Q: A glutamine on a helix of FlgN, a flagellar biosynthesis protein from Paenibacillus, sits at the centre of this site. The binder is a nanobody, numbered sequentially rather than by an antibody scheme.

Target: MSISVIVETMEELISLHDALLETSKEKTPVLVDNRVDRLNKIVLKESKLIKRIEEINQLRIQLIGEYLLSRGYRPDPRVKVSDLIKVIFKAEEKKSLTDIHERLSNKIKELKQVNELNQNLIEHSLSFIDYSINLLMNTPEQDAVYSNPHQQYYASARSGWFDTKA

Starting design: QVQLVESGGGLVQAGDSLRLSCAASGRTDSTNLMGWFRQAPGKERERVASIVLLLDRTDYADSVKGRFTISRDNAKRTLYLQMNTLKPEDTAVYYCAAFGAGDGVYWGQGTQVTVSS

The two are predicted to dock like this:
């Protein structure tokens, strides 16, 4: 398989990451407004996009493996795109792969920033709810109430988007 | 594991056509890329044709482009290589390959194709 097919696969990854980024940005105001019904729809859409991204990323690894095999190297799924760029002789192919790799890397960085913001908003909302519950429960007649900062939502909030596909 | 069984090889004359088949079985759900490789005596194994199952995209070595066609039947879990206008330099053992998750490339046993002048 040619380098151009690897580049096309990475274009699809960028398109999917763009869709995921936009979906994650839609999540921010929904978290602020506590719209649980809309949050569930957004999370489902994210899960489908993440599953598709994993499929295409596996294909990218397989295409790199086939390319290396066709050049007399052993396929190694740990070979990164940056490692592949080092062994390409044709300047046009090397430039195309370098450019697409940088674009994808920048999209991933942007997505991480939005994910961190949304994660912080979830944690802040949970902490504020706990604080508000403690304030309401700690009337003079109820001073023995213990607050536990452990959160029942932490599995979905801590795991990030990679674990939402199931 | 993926198991691959090639068939359809044989002895033919230059200019003839031949169709190879590769029946796939086992766990194929993570396989998105399949292809045909060949190895002539004393030479390295070389890629002949590939198909990206997820995208239905094909690619061919320059030496076979326009003469060979890779295709598949998902219902039968079978990969085909239609070889037209065969040349003596196409003589080789032909292997079906499936690229799986991890470091796995799964190979068939190979089928001999011999093209006489």
């Amino acid at each position: 398989m040619s380098i151009s097919v690897i580049v096309e696969t990475m274009e699809e990854l960028i398109s999917l990451h763009d869709a995921l980024l936009e979906t994650s940005k839609e999540k921010t105001p929904v978290l602020v407004d506590n719209r649980v019904d809309r949050l569930n729809k957004i999370v489902l859409k994210e899960s489908k996009l993440i599953k598709r991204i994993e499929e295409i990323n596996q294909l990218r690894i397989q295409l790199i493996g086939e390319y290396l095999l066709s050049r007399g190297y052993r396929p190694d799924p740990r070979v990164k795109v940056s490692d592949l760029i080092k062994v390409i002789f044709k300047a046009e192919e090397k430039k195309s792969l370098t450019d697409i790799h940088e674009r994808l890397s920048n999209k991933i960085k942007e997505l991480k920033q939005v994910n961190e913001l949304n994660q912080n908003l979830i944690e802040h909302s949970l902490s504020f709810i706990d604080y508000s519950i403690n304030l309401l429960m700690n009337t003079p007649e109820q001073d023995a109430v213990y607050s536990n900062p452990h959160q029942q939502y932490y599995a979905s909030a801590r795991s990030g988007w990679f674990d939402t596909k199931a | 594991q993926v198991q691959l069984v090639e068939s359809g090889g044989g002895l033919v004359q230059a200019g003839d056509s031949l169709r190879l088949s590769c029946a796939a079985s086992g766990r194929t759900d993570s396989t998105n890329l399949m292809g045909w490789f060949r190895q002539a005596p004393g030479k390295e194994r070389e890629r002949v044709a590939s198909i990206v199952l997820l995208l239905d995209r094909t690619d061919y070595a320059d030496s076979v482009k326009g003469r060979f066609t890779i295709s598949r039947d998902n219902a039968k879990r079978t990969l085909y290589l239609q070889m037209n206008t065969l040349k003596p330099e196409d003589t080789a053992v032909y292997y079906c390959a499936a690229f799986g998750a991890g470091d796995g490339v799964y190979w068939g046993q190979g089928t001999q194709v011999t093209v006489s002048s």

How do they meet?

A: That glutamine, target Q62, hydrogen-bonds with binder S30, N32, L33 and F99 through backbone atoms. Nearby, the binder covers target L59, L63, E66 and L69, and CDR2 reaches target M1 and E8. Every structure and binding outcome here is computed, with nothing measured.

Q: Binder G102, in CDR3, grazes target P77. True or false: the G102Q variant is predicted to bind less tightly than the start.

A: False; it is predicted to bind more tightly, and becomes the parent sequence for further mutations. Q102 still only grazes P77, but binder A101 now rests against target Q58. Replacing a flexible glycine may steady the loop.

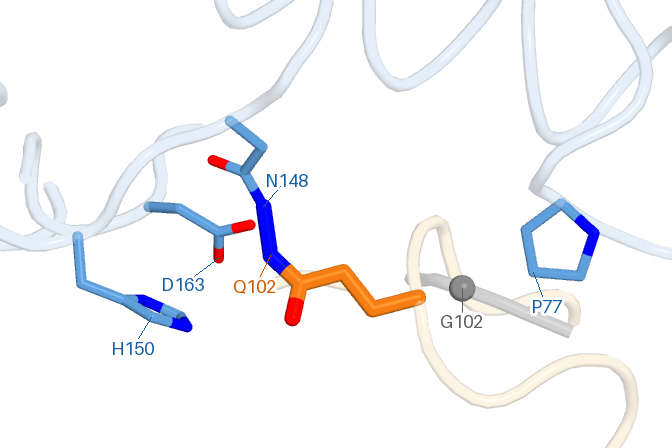
G102Q near target P77, with the old binder laid onto the new pose; the old side chain is gray, the new one orange and target residues blue. Dashes in these pictures mark polar contacts in a single prediction; only those that persist from model to model count as bonds in the text.

Q: Binder N32, in CDR1, lies against target L59 and has a backbone hydrogen bond with Q62. Is N32F predicted to be affinity-enhancing, affinity-reducing or neutral?

A: Strongly affinity-reducing in the prediction. No reliable bound arrangement emerges, so there are no new contacts to read. A large nonpolar ring may fit poorly this close to the helix.

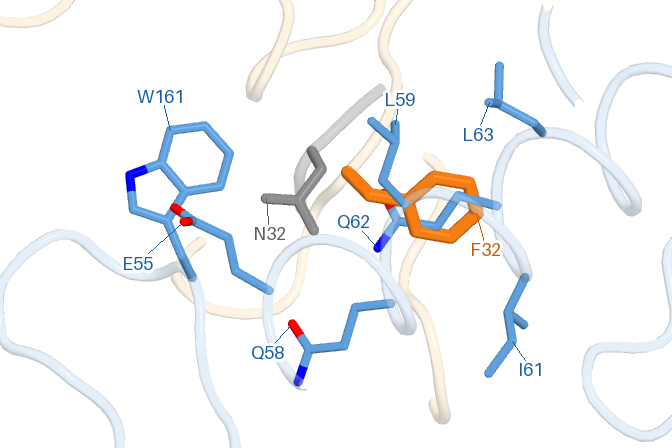
N32F laid onto the earlier design's pose, near target Q58, L59 and Q62.

Q: Binder D59, in CDR2, touches target M1. Would swapping the parent sequence for D59W improve predicted binding?

A: No, it is a setback. W59 still touches M1, and binder R47 gains a salt bridge with target E66. The contacts don't explain the loss, though the aspartate's charge or small size may matter.

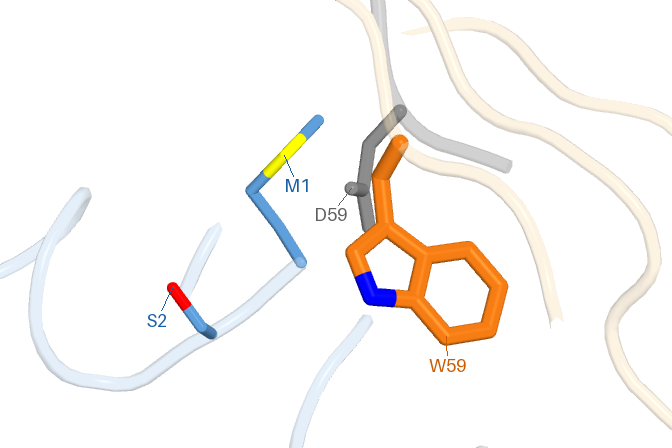
D59W beside target M1 and S2.

Q: Binder T31, in CDR1, just brushes target Q62. With T31H, would the modelled binder hold on more firmly?

A: No, about as firmly as before, so T31 stays. Histidine makes the same glancing contact, suggesting that this side chain contributes little.

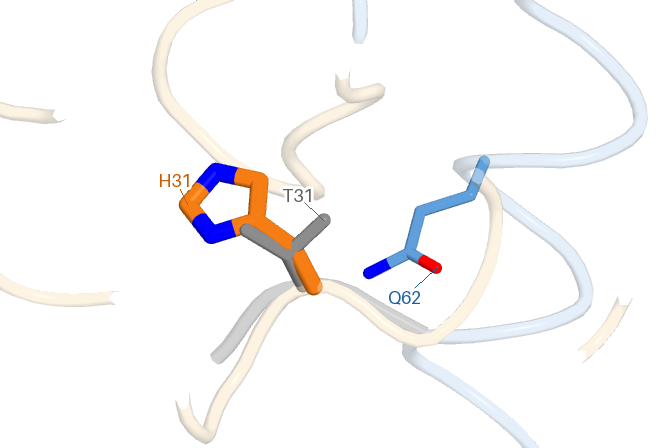
T31H beside target Q62.

Q: Binder F99, in CDR3, lies across target Q62, G65, E66 and L69, with a backbone hydrogen bond to Q62. Does F99L leave predicted binding increased, decreased or unchanged?

A: Greatly decreased, with no dependable placement of the binder. Target G65 has no side chain, which probably leaves a shallow patch that a flat ring covers better than a branched leucine.

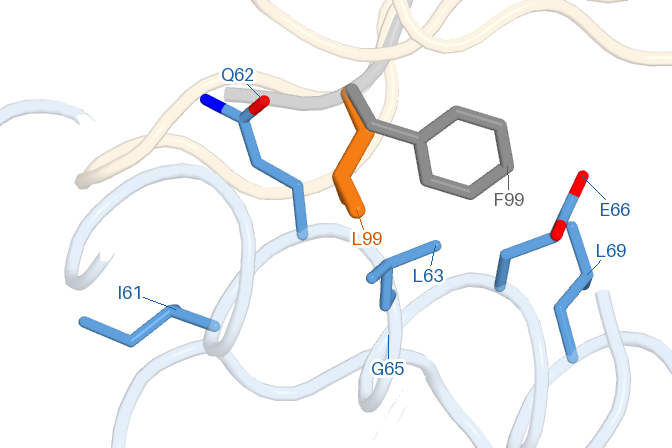
F99L laid onto the earlier design's pose, near target Q62, G65, E66 and L69.

Q: Binder S30, in CDR1, has a backbone hydrogen bond with target Q62. S30T would impair predicted recognition. True?

A: Not true; predicted recognition stays steady, and the parent sequence keeps S30. Threonine makes the same bond, and its extra methyl group apparently adds nothing.

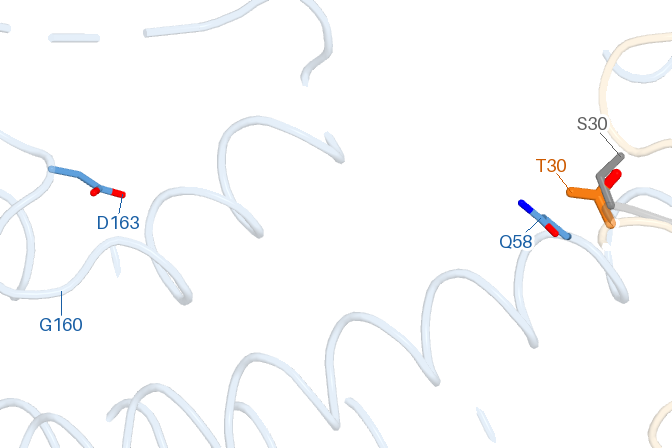
S30T with target Q58, G160 and D163.

Q: Back to binder F99, on the target patch from Q62 to L69. True or false: F99Y binds less tightly than the parent sequence in the model.

A: True, it is predicted to bind less tightly, though the loss is smaller than with leucine. Tyrosine keeps all the same contacts. Its ring seems to fit, but the added hydroxyl may crowd the patch or lose water without finding a partner.

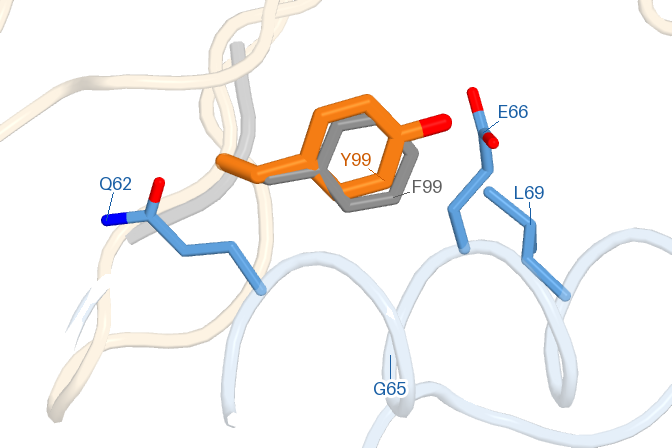
F99Y against target Q62, G65, E66 and L69.

Q: How does F99V classify, replacing that same ring over target G65 and L69: predicted to enhance affinity, reduce it or be neutral?

A: It sharply reduces predicted affinity, and no convincing complex forms. Valine and leucine are both hydrophobic, so the patch appears to need the breadth of a ring as well. F99 stays.

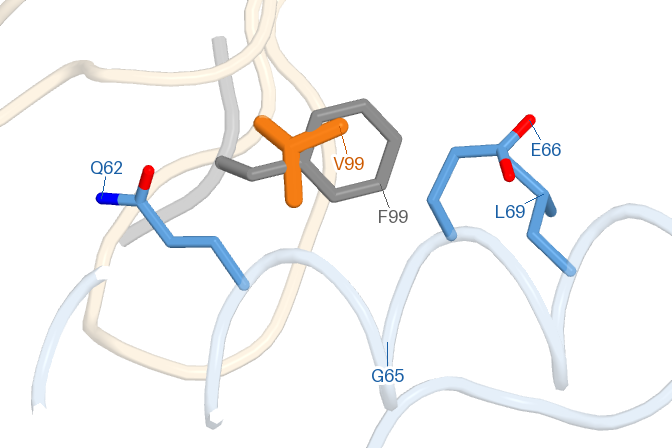
F99V with target Q62, G65, E66 and L69.

Q: Would S30R, at the serine whose backbone bonds to target Q62, be a predicted improvement on the parent sequence?

A: No, it's a lateral change and is not kept. The bond survives even with a long, charged side chain, as one would expect if the backbone does the work.

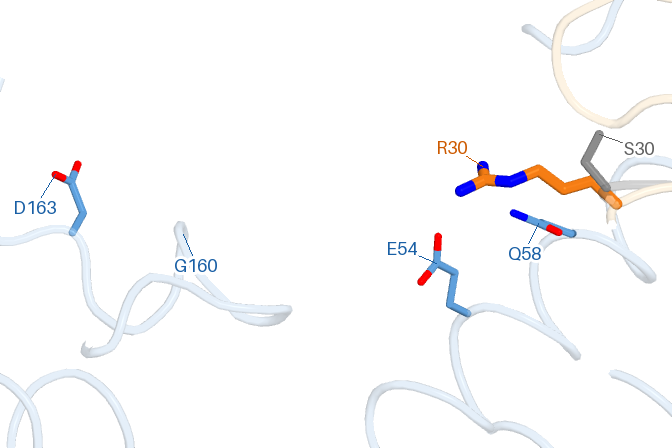
S30R with target E54, Q58, G160 and D163.

Q: Binder N32 touches target L59 and bonds to Q62. Would N32E give a firmer hold in the model?

A: No, a less firm one. Glutamate keeps both contacts, so they don't account for the drop. Its extra length may be awkward, or its negative charge unwelcome near target E55.

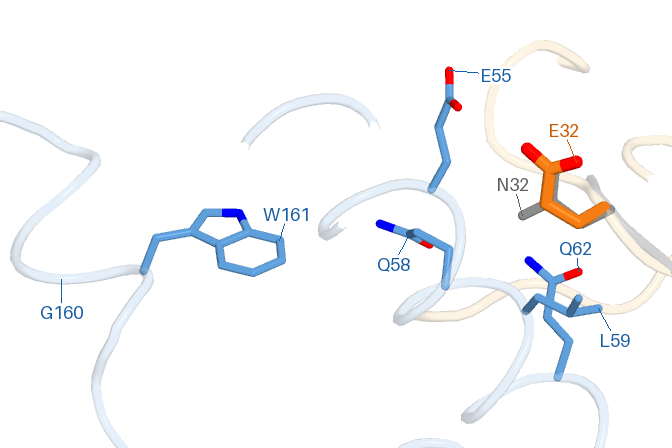
N32E among target E55, Q58, L59 and Q62.

Q: Binder L54, in CDR2, lightly touches target R52, I56 and L59. With L54S, is predicted binding increased, decreased or unchanged?

A: Increased, and G102Q+L54S becomes the parent sequence. S54 has no lasting contact with the target, so the gain is not from a new bond. The leucine may have been poorly buried at the rim, where a small polar residue can face water comfortably.

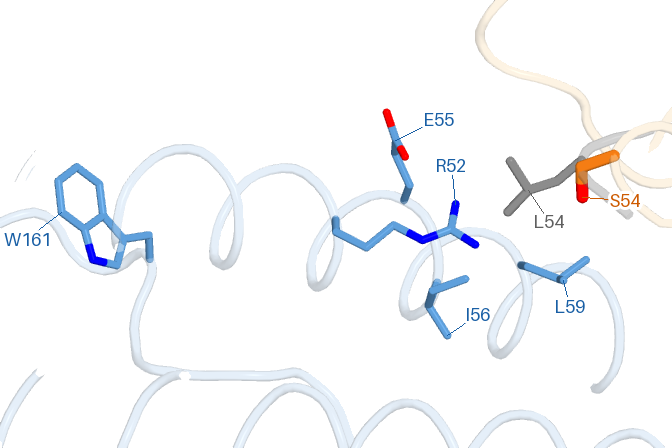
L54S near target R52, E55, I56 and L59.

Q: Binder R57, in CDR2, rests on target V5 and forms a salt bridge with E8. Is it true that R57Y would impair recognition in the model?

A: True, predicted recognition is impaired. Tyrosine touches target V5 and M1 but loses the salt bridge. The added packing apparently cannot replace a positive charge opposite E8.

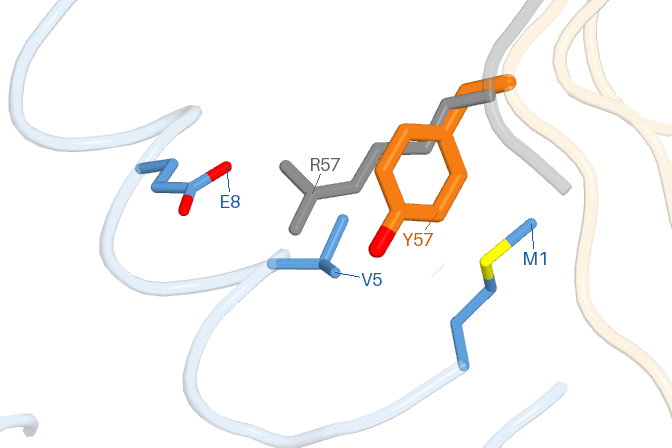
R57Y with target M1, V5 and E8.

Q: Binder D59 still sits against target M1. True or false: D59M is expected to bind less tightly than the parent sequence.

A: True, and by a large predicted margin. The methionine contacts target V5 instead of M1, while binder R47 again pairs with target E66. Both replacements here are larger and uncharged, so a short acidic side chain may suit this spot, though the contacts don't show why.

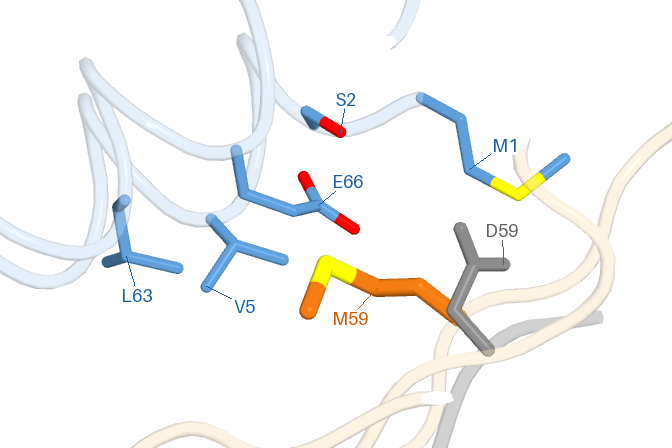
D59M with target M1, V5, L63 and E66.

Q: Binder L53, in CDR2, makes no consistent contact with the target. Is L53F affinity-enhancing, affinity-reducing or neutral, as computed?

A: Neutral in the prediction, so L53 stays. F53 makes no consistent contact either, yet the interface shifts. Binder R47 gains a salt bridge with target E66 and touches target S70, and binder S50 packs against E66. Meanwhile binder S30, N32 and L33 lose their backbone bonds to Q62. The gains and losses may cancel.

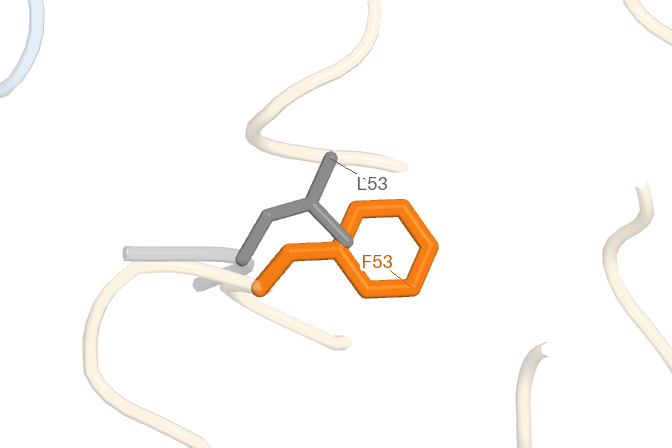
L53F, with no target residue close enough to be drawn.

Q: Binder Q102 only skims target P77. Would reverting it with Q102G improve predicted binding?

A: No, it sets the design back, and Q102 stays. Glycine skims P77 too, so direct contact doesn't explain the difference. Glutamine is favored both with and without L54S, which fits an effect on the loop's shape or flexibility.

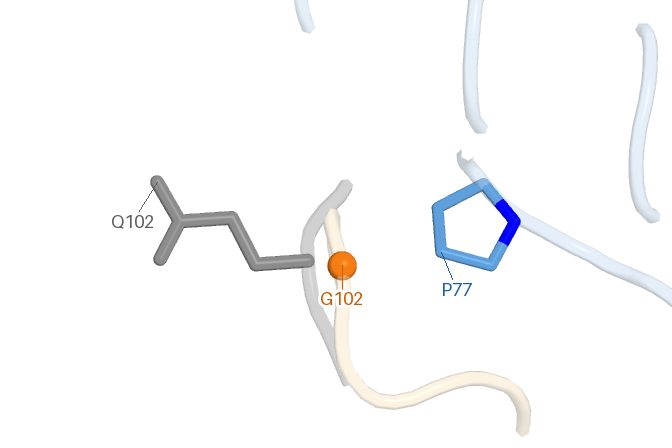
Q102G near target P77.

Q: Binder S50, in CDR2, hydrogen-bonds to target E66. Would the modelled hold be firmer with S50Y?

A: No, far less firm. The binder takes a different pose, with Y50 against target T28, P29 and V32, away from the original site. Tyrosine also has a hydroxyl, but its ring probably cannot fit where serine meets E66.

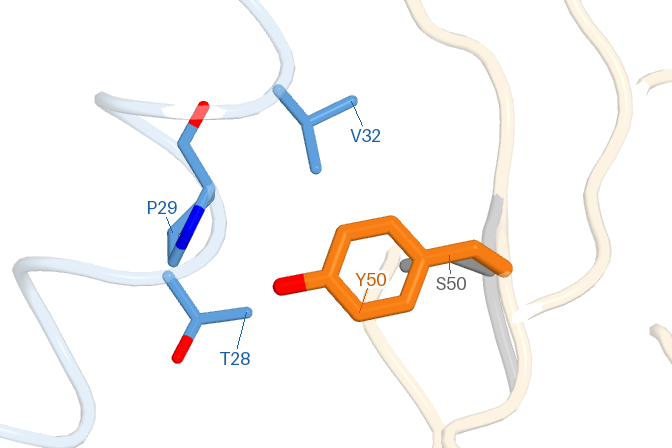
S50Y near target T28, P29 and V32, with the old binder laid onto the new pose.

Q: In this parent sequence, binder N32 keeps its backbone bond with target Q62. Does N32L increase predicted binding, decrease it or leave it unchanged?

A: It decreases it greatly, and no trustworthy pose is found. Leucine is close to asparagine in size, so bulk alone is an unlikely cause. With phenylalanine also losing the pose and glutamate costing less, the position seems to prefer a compact, neutral, polar side chain.

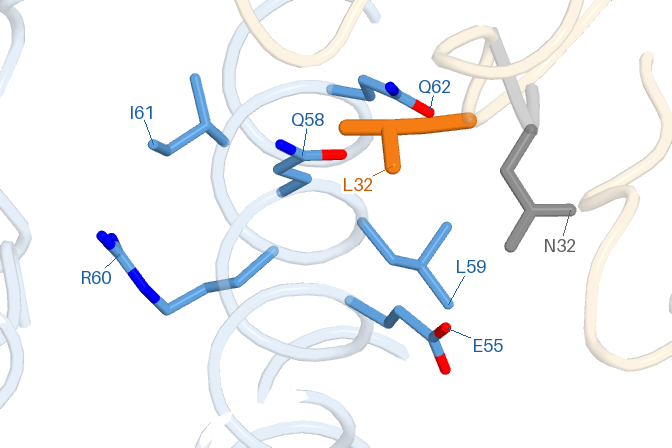
N32L laid onto the earlier design's pose, near target Q58, L59 and Q62.

Q: Which design comes out best overall?

A: G102Q+L54S. It is predicted to bind far better than the start, although its modelled interface is only moderately confident.

Final design: QVQLVESGGGLVQAGDSLRLSCAASGRTDSTNLMGWFRQAPGKERERVASIVLSLDRTDYADSVKGRFTISRDNAKRTLYLQMNTLKPEDTAVYYCAAFGAQDGVYWGQGTQVTVSS

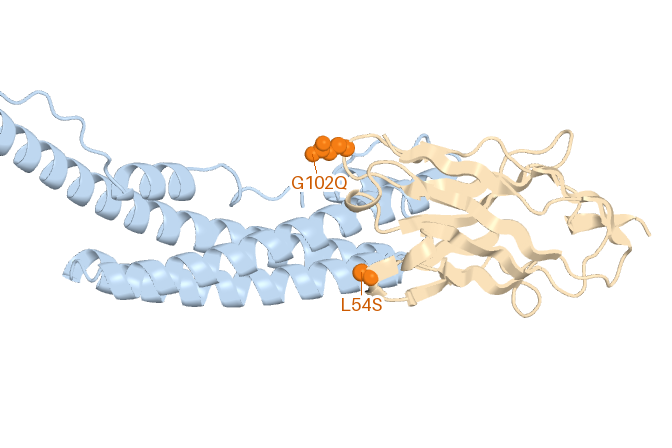
The whole final complex, with the target pale blue, the binder pale orange and the side chains that differ from the start as orange spheres.

Q: What does this target want from a binder?

A: The predictions favor a binder that surrounds target Q62 with backbone hydrogen bonds and lays a phenylalanine, F99, across target G65, E66 and L69. They favor asparagine at binder position 32, a small serine at 50 facing target E66, a positive arginine at 57 opposite target E8, and aspartate at 59 beside target M1. Binder L33, F37, V52 and W107 add hydrophobic packing, though no variant tests them.

At the rim, the predictions prefer serine to leucine at binder position 54 and glutamine to glycine at 102, while 30, 31 and 53 tolerate the mutations tried without benefit. They argue against aliphatic side chains or an added hydroxyl at 99, nonpolar or acidic ones at 32, a bulky ring at 50, and trading the charges at 57 and 59 for hydrophobic packing.